# Nanobody substitutions against an EthD domain-containing protein

Target, an EthD domain-containing protein from Massarineae: MVQALICLFSKRDDISFREFRDAMENRFVPLLEKLTGPLFPLTYTRRYIAQDGNDRERHRSGPLGLPSLVVGEADSITWDALVESTFEDDLHLQQFMAFINESEAAEELMECETSFSDSSKLRIIVMENNVSVNKTRGLKTWA

Starting nanobody (both chains numbered sequentially): QVQLQESGGGLVQAGGSLRLSCAASGNTSRLHVLGWYRQAPGKEREFVAAISRSGKAYYADSVKGRFTISRDNAKNTVYLQMNSLKPEDTAVYYCASVYGLYWGQGTQVTVSS

In silico complex, binder last:
Amino acid sequence: MVQALICLFSKRDDISFREFRDAMENRFVPLLEKLTGPLFPLTYTRRYIAQDGNDRERHRSGPLGLPSLVVGEADSITWDALVESTFEDDLHLQQFMAFINESEAAEELMECETSFSDSSKLRIIVMENNVSVNKTRGLKTWA
Amino acid sequence: QVQLQESGGGLVQAGGSLRLSCAASGNTSRLHVLGWYRQAPGKEREFVAAISRSGKAYYADSVKGRFTISRDNAKNTVYLQMNSLKPEDTAVYYCASVYGLYWGQGTQVTVSS
């Protein structure tokens, strides 16, 4: 049974989207791996809302000429990265949460996080087990 | 095990001040970063302020310059000094660990116009 958290991170106003992504990938994720060790999630997937990396403001323009928010009001999305963490079971999730809240790791993680993210907008959401529909037909593979 | 107990809430007129306290008990080595969140009726809980054991403070934009968070590590107590209070500050204020695992019971702050 897969347990998951969704974390929504918001870029600080005074950096670019490239700086935000680079900080997440090159500083925060390695720090989390280092601090948590065997408690690190089974998967830790980062998805960034499509945005020109050189921009400091949210234009929400996606690739291929599509807006990144295809349906909905433009100002309804106030976050810039969605991170899904998956866990082996409830115990793994509980131990991870306890560790990042209770240990010296909390201070290190918050210090790193606030260097590129607006911590006042952080959202941590407990998710039910994932469900999926598998497409079992043959796949065309492109390089 | 960590327990968080808020105190200091109450009714105050706009422009007034209140000081909230959060007393922590239990294994105090687990209190590296503590903070305050608030929840108004019908609204989501929102971050207000946090402070690390080393004394580094963080604030939501809506309260910066009006609220001051402080910490007495010897007493395992975190304080929130709220000045220049506005009706929109009306909420239940919760003491919590930084990533939301431990929560106090909350204390009501009501700011009348």

All structures and binding outcomes here are predictions, with no experimental measurement behind them.

## S52K/Y99A

All told, the S52K/Y99A variant is predicted to bind far more weakly than the starting design, which remains the incumbent. Originally, S52 in CDR2 hydrogen-bonds to target E107. Y99 in CDR3 packs against target I100, L109, L122 and I124 and hydrogen-bonds to N101, M110 and E113. The variant cannot be placed reliably. Alanine presumably vacates a largely hydrophobic site, though the lysine may also contribute.

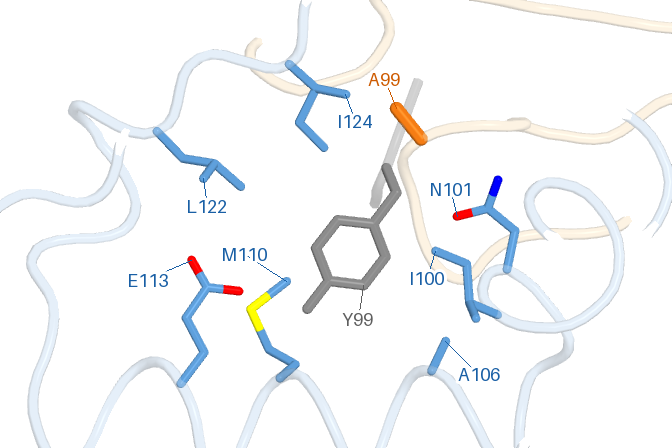
Y99A near target I100, M110, E113, L122 and I124, with the old side chain gray, the new one orange and target residues blue. The close-ups each come from a single predicted structure, whose polar contacts are dashed; the text counts only contacts that most of the models share.

## H32G/S97Y

Grafting H32G/S97Y onto the incumbent improves its predicted grip, and both substitutions carry forward. In CDR1, H32 rests against target S103 and E104, whereas glycine only grazes that region. In CDR3, Y97 gives up serine's hydrogen bond to target N101 but packs against both N101 and E102. Binder L101 loses some contact, and an unfavorable approach between binder D61 and target D118 disappears. The ring's broader coverage may help, but neither substitution is isolated.

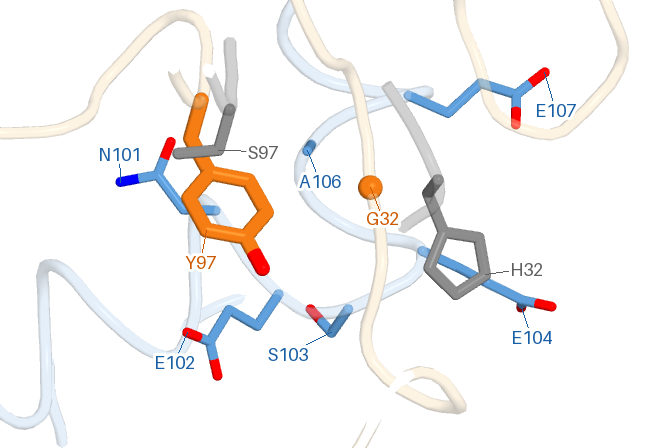
H32G/S97Y beside target N101, E102, S103 and E104.

## G32H/S52A

Predicted binding after G32H/S52A is much worse than the incumbent's. Histidine returns to CDR1 in place of the lightly contacting glycine, while alanine removes the CDR2 hydroxyl that bonds to target E107. No dependable pose emerges, so the contacts cannot show which change matters, or whether the combination is the problem.

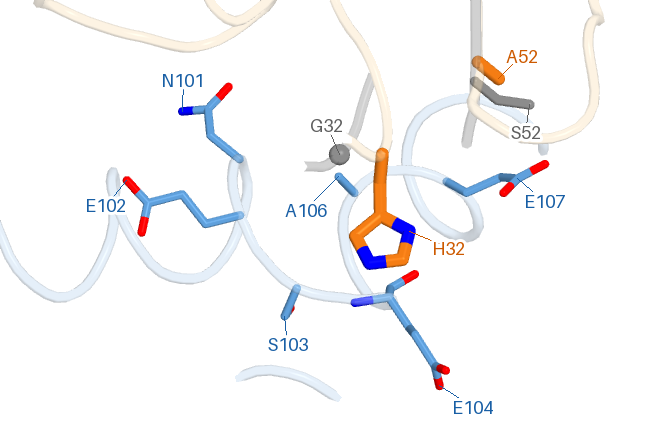
G32H/S52A with target S103, E104, A106 and E107.

## L31Y/Y58D

Carrying L31Y/Y58D, the binder forms a far weaker modelled interaction than the incumbent does. In CDR1, L31 only brushes target E102, and its replacement packs against N101. In CDR2, Y58 lies on the target's helical M110 and T114, whereas aspartate merely skims S119. The likely cost is trading an aromatic cover for a short, negative side chain on an already acidic surface.

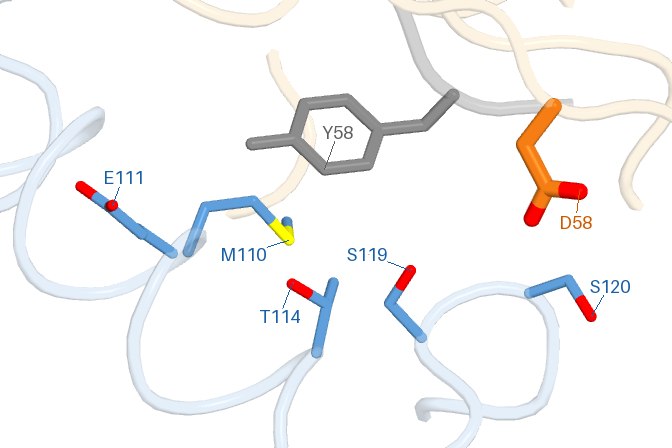
Y58D near target M110, E111, T114 and S119.

## L31D/S52K

Binding-wise, the L31D/S52K variant is predicted to be severely impaired. Aspartate replaces the CDR1 leucine near target E102, and lysine replaces the CDR2 serine bonded to target E107. The model finds no convincing arrangement. Charge repulsion at 31 and crowding at 52 are both plausible explanations.

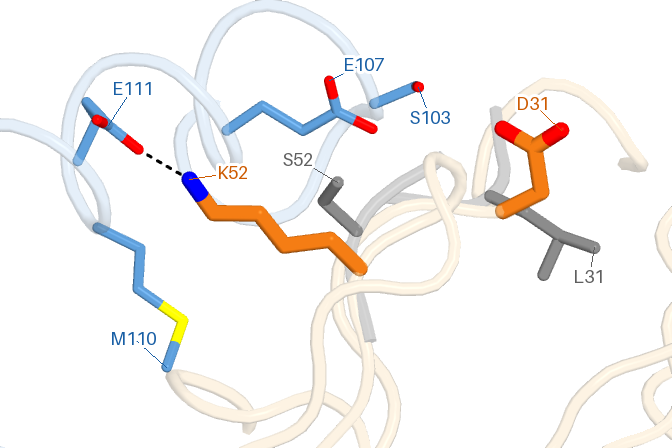
L31D/S52K with target S103, E107, M110 and E111.

## G32A/R53K/Y99F

Overall, the G32A/R53K/Y99F variant is expected to bind much more weakly. In the incumbent, G32 and CDR2's R53 make only glancing contact with the target, while Y99 is extensively engaged. Phenylalanine keeps the ring but lacks the hydroxyl, the probable partner of target E113. That loss may matter, but with three changes and no trustworthy pose, even these conservative substitutions cannot be judged separately.

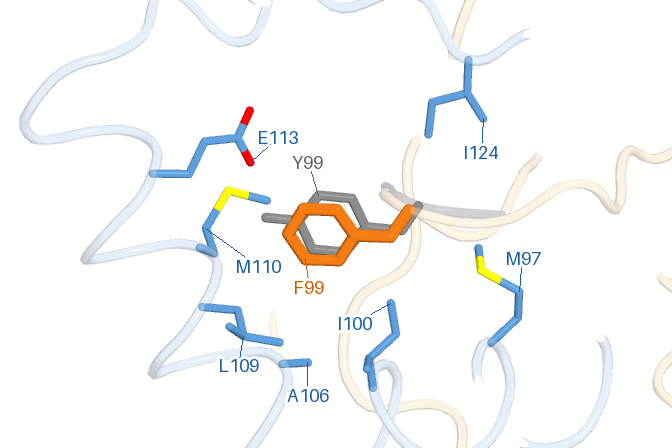
Y99F among target I100, L109, M110, E113 and I124.

## S52A/L101W/Y102K

Adding S52A/L101W/Y102K tightens the predicted grip, and this variant becomes the incumbent. A52 still packs against target E107 without serine's hydrogen bond. In CDR3, L101 packs only on target M97, whereas tryptophan spreads across Q94, M97, A98, N101 and E102 and hydrogen-bonds to E102. Binder Y102 has no consistent contact, and its lysine replacement just reaches target E102. The indole, offering a broad face and a hydrogen-bond donor, seems well suited to this helix, although the gain belongs to the trio.

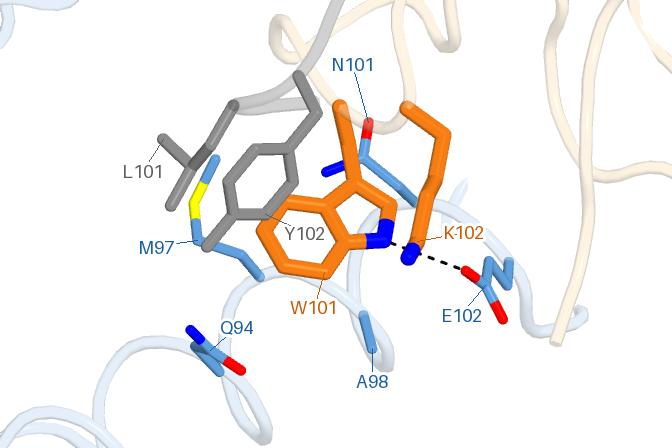
L101W/Y102K against target Q94, M97, A98, N101 and E102, with the old binder superimposed on the new pose.

## Y97S/W101L/K102Y

Computed binding after Y97S/W101L/K102Y is about on par with that of the incumbent, which is retained. These substitutions restore the original CDR3. S97 regains its hydrogen bond to target N101, L101 covers just M97 and A98, and Y102 grazes A98. Meanwhile, binder R30 and G32 gain backbone-to-backbone hydrogen bonds with target S103 and N101, respectively. These may offset the lost packing, so the large rings at 97 and 101 appear not to be the only workable solution.

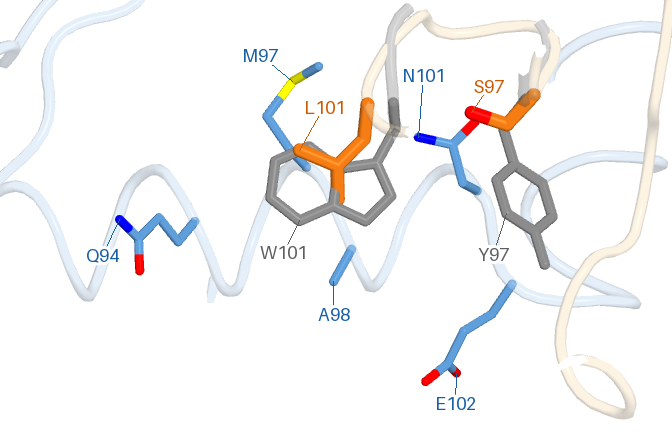
Y97S/W101L beside target Q94, M97, A98, N101 and E102.

## A52K/Y97S

With A52K/Y97S, the predicted interaction is much weaker than the incumbent's. K52 keeps alanine's packing on target E107 and adds a salt bridge to E111, while S97 trades packing on E102 for a hydrogen bond to N101. Binder R30 and Y58 gain polar contacts, but S54 loses its bond to target E107, and W101 loses its hold on E102.

The preceding variant tolerates S97, albeit with different neighbors, whereas all three K52 variants fare badly. A long side chain at 52 may therefore disturb the fit by more than a salt bridge repays.

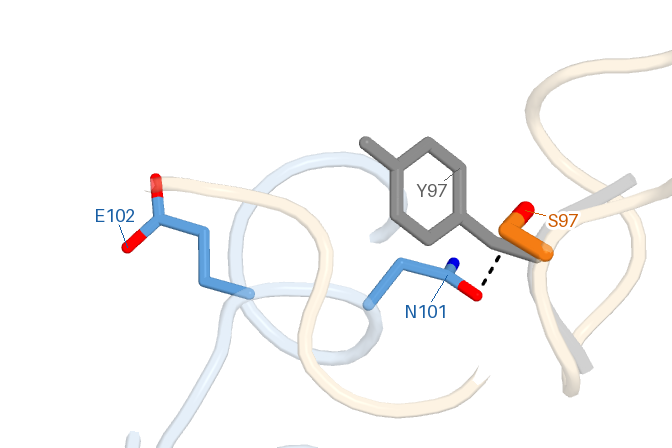
Y97S next to target N101 and E102.

## R53Q/Y99N

The R53Q/Y99N variant is predicted to lose a great deal of binding strength. In this incumbent, R53 forms a salt bridge with target E104, while glutamine only brushes E107. N99 preserves the backbone hydrogen bond to target N101 and packing on I124, but loses tyrosine's packing on I100, N101 and L122 and its bond to E113. Asparagine seems too short and polar for this site, and the lost salt bridge may add to the cost.

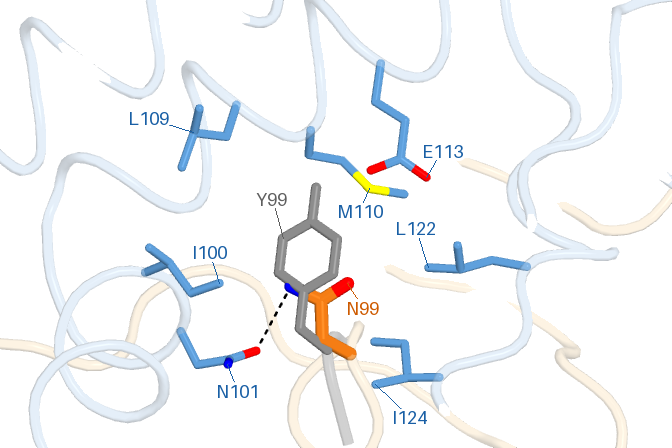
Y99N among target I100, N101, E113, L122 and I124.

## R53F/Y99L

Introducing R53F/Y99L greatly loosens the modelled grip, leaving no well-defined complex. Phenylalanine at 53 cannot form the salt bridge to target E104. Leucine at 99 is hydrophobic but has neither tyrosine's reach nor a group that can bond to target E113. Hydrophobicity alone may be insufficient there, though the two effects are confounded.

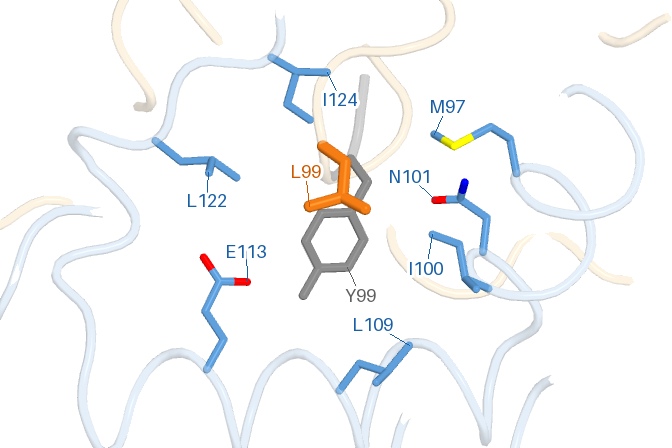
Y99L near target I100, L109, E113, L122 and I124.

## Y97F/Y99S

Binding after Y97F/Y99S is expected to fall far below the incumbent's, and the pose is unresolved. F97 retains a ring that could in principle still cover target N101 and E102. S99 retains a hydroxyl but loses the ring that meets target I100, L122 and I124. The change at 99 is chemically more drastic and thus the likelier cause.

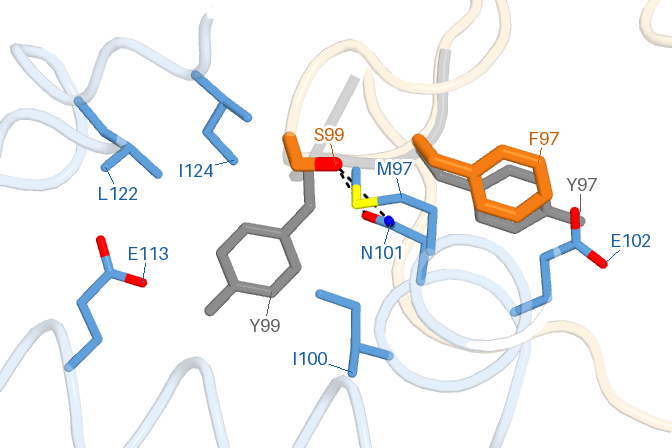
Y97F/Y99S with target I100, N101, E102, E113, L122 and I124.

## G32H/S54R

Carrying G32H/S54R, the binder forms a stronger predicted interaction and becomes the incumbent. H32 packs against target S103, E104 and E107, where glycine makes little contact. In CDR2, R54 gives up serine's hydrogen bond to target E107 and only skims it. Binder R30 regains a salt bridge with target E102, although binder D61 again approaches the like-charged D118.

Histidine's packing and extra positive charge near an acidic surface could both help. H32 and A52, unfavorable together earlier, now coexist, which suggests that their effect depends on the surrounding residues.

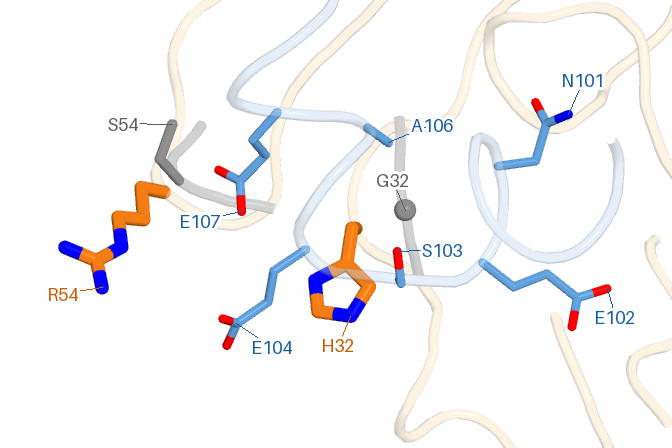
G32H/S54R beside target S103, E104, A106 and E107.

## K56S/W101Q

In binding terms, the K56S/W101Q variant is predicted to be heavily impaired, with no reliable placement on the target. Serine removes the salt bridge between CDR2's K56 and target E111. Glutamine can donate a hydrogen bond but lacks tryptophan's broad surface against target M97 and A98. Since leucine can serve at 101 in another setting, that position may need nonpolar bulk, but the lost charge could also explain the result.

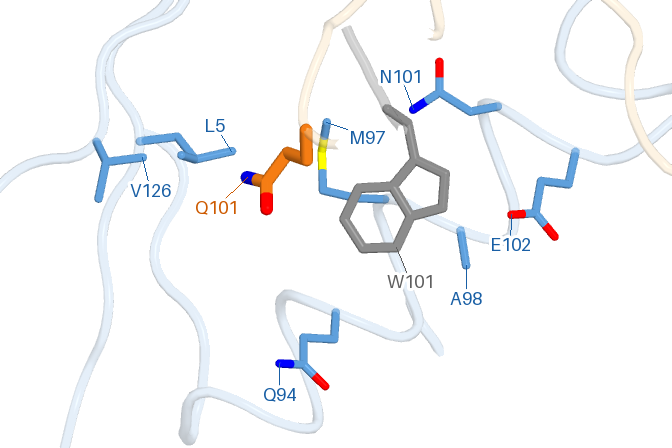
W101Q near target Q94, M97, A98, N101 and E102.

## R30I/H32N

Taken together, R30I/H32N makes predicted binding much weaker, and the incumbent stands. In CDR1, I30 still packs against target E102 but loses arginine's salt bridge and its hydrogen bond to the E102 backbone. N32 bonds to the backbone of target S103 but gives up histidine's packing on S103, E104 and E107. Because glycine also works at 32 in some settings, the missing arginine is a reasonable suspect, though it is not tested alone.

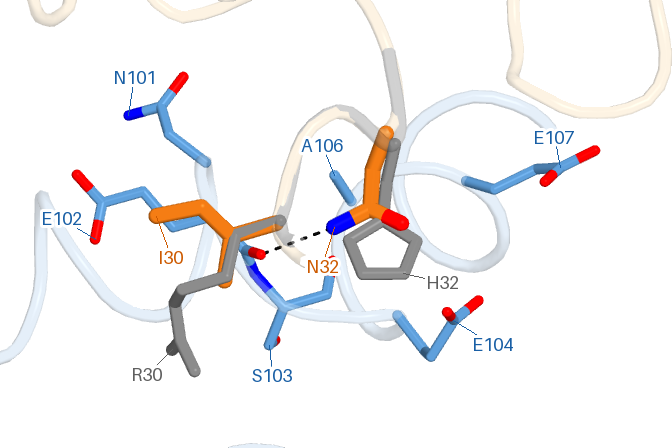
R30I/H32N beside target E102, S103, E104 and E107.

## What the target wants from a binder

The best design overall carries S52A/S54R/S97Y/L101W/Y102K, with position 32 back at histidine. It is predicted to bind far better than the starting nanobody, and its modelled interface is moderately confident.

Final nanobody: QVQLQESGGGLVQAGGSLRLSCAASGNTSRLHVLGWYRQAPGKEREFVAAIARRGKAYYADSVKGRFTISRDNAKNTVYLQMNSLKPEDTAVYYCAYVYGWKWGQGTQVTVSS

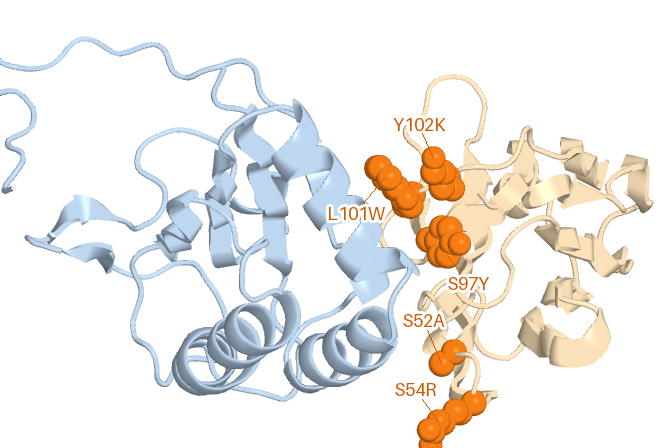
The final complex, with the target pale blue, the binder pale orange and side chains that differ from the start as orange spheres.

The predictions favor a binder that covers the target's nonpolar helical surface and answers its glutamates with positive charges and hydrogen-bond donors. Every variant changes several residues, so preferences at individual positions are inferences.

The clearest is tyrosine at binder position 99, packing against target I100, L109, L122 and I124 and bonding to E113. Every variant that replaces it, even with phenylalanine, fares much worse. Binder Y58 and V98 cover target M110, V33 meets A106 and E107, and framework F47 rests on S120. Y97 and W101 cover the helix around target N101, although the original CDR3 does about as well alongside G32 and A52.

Around this core, the models favor binder R30 facing target E102, K56 facing E111, and a small serine or alanine at 52 against E107. Position 32 accepts histidine or glycine, depending on context. The predictions argue against lysine at 52, aspartate at 31 or 58, glutamine at 101, and removing the positive charge at 30, 53 or 56.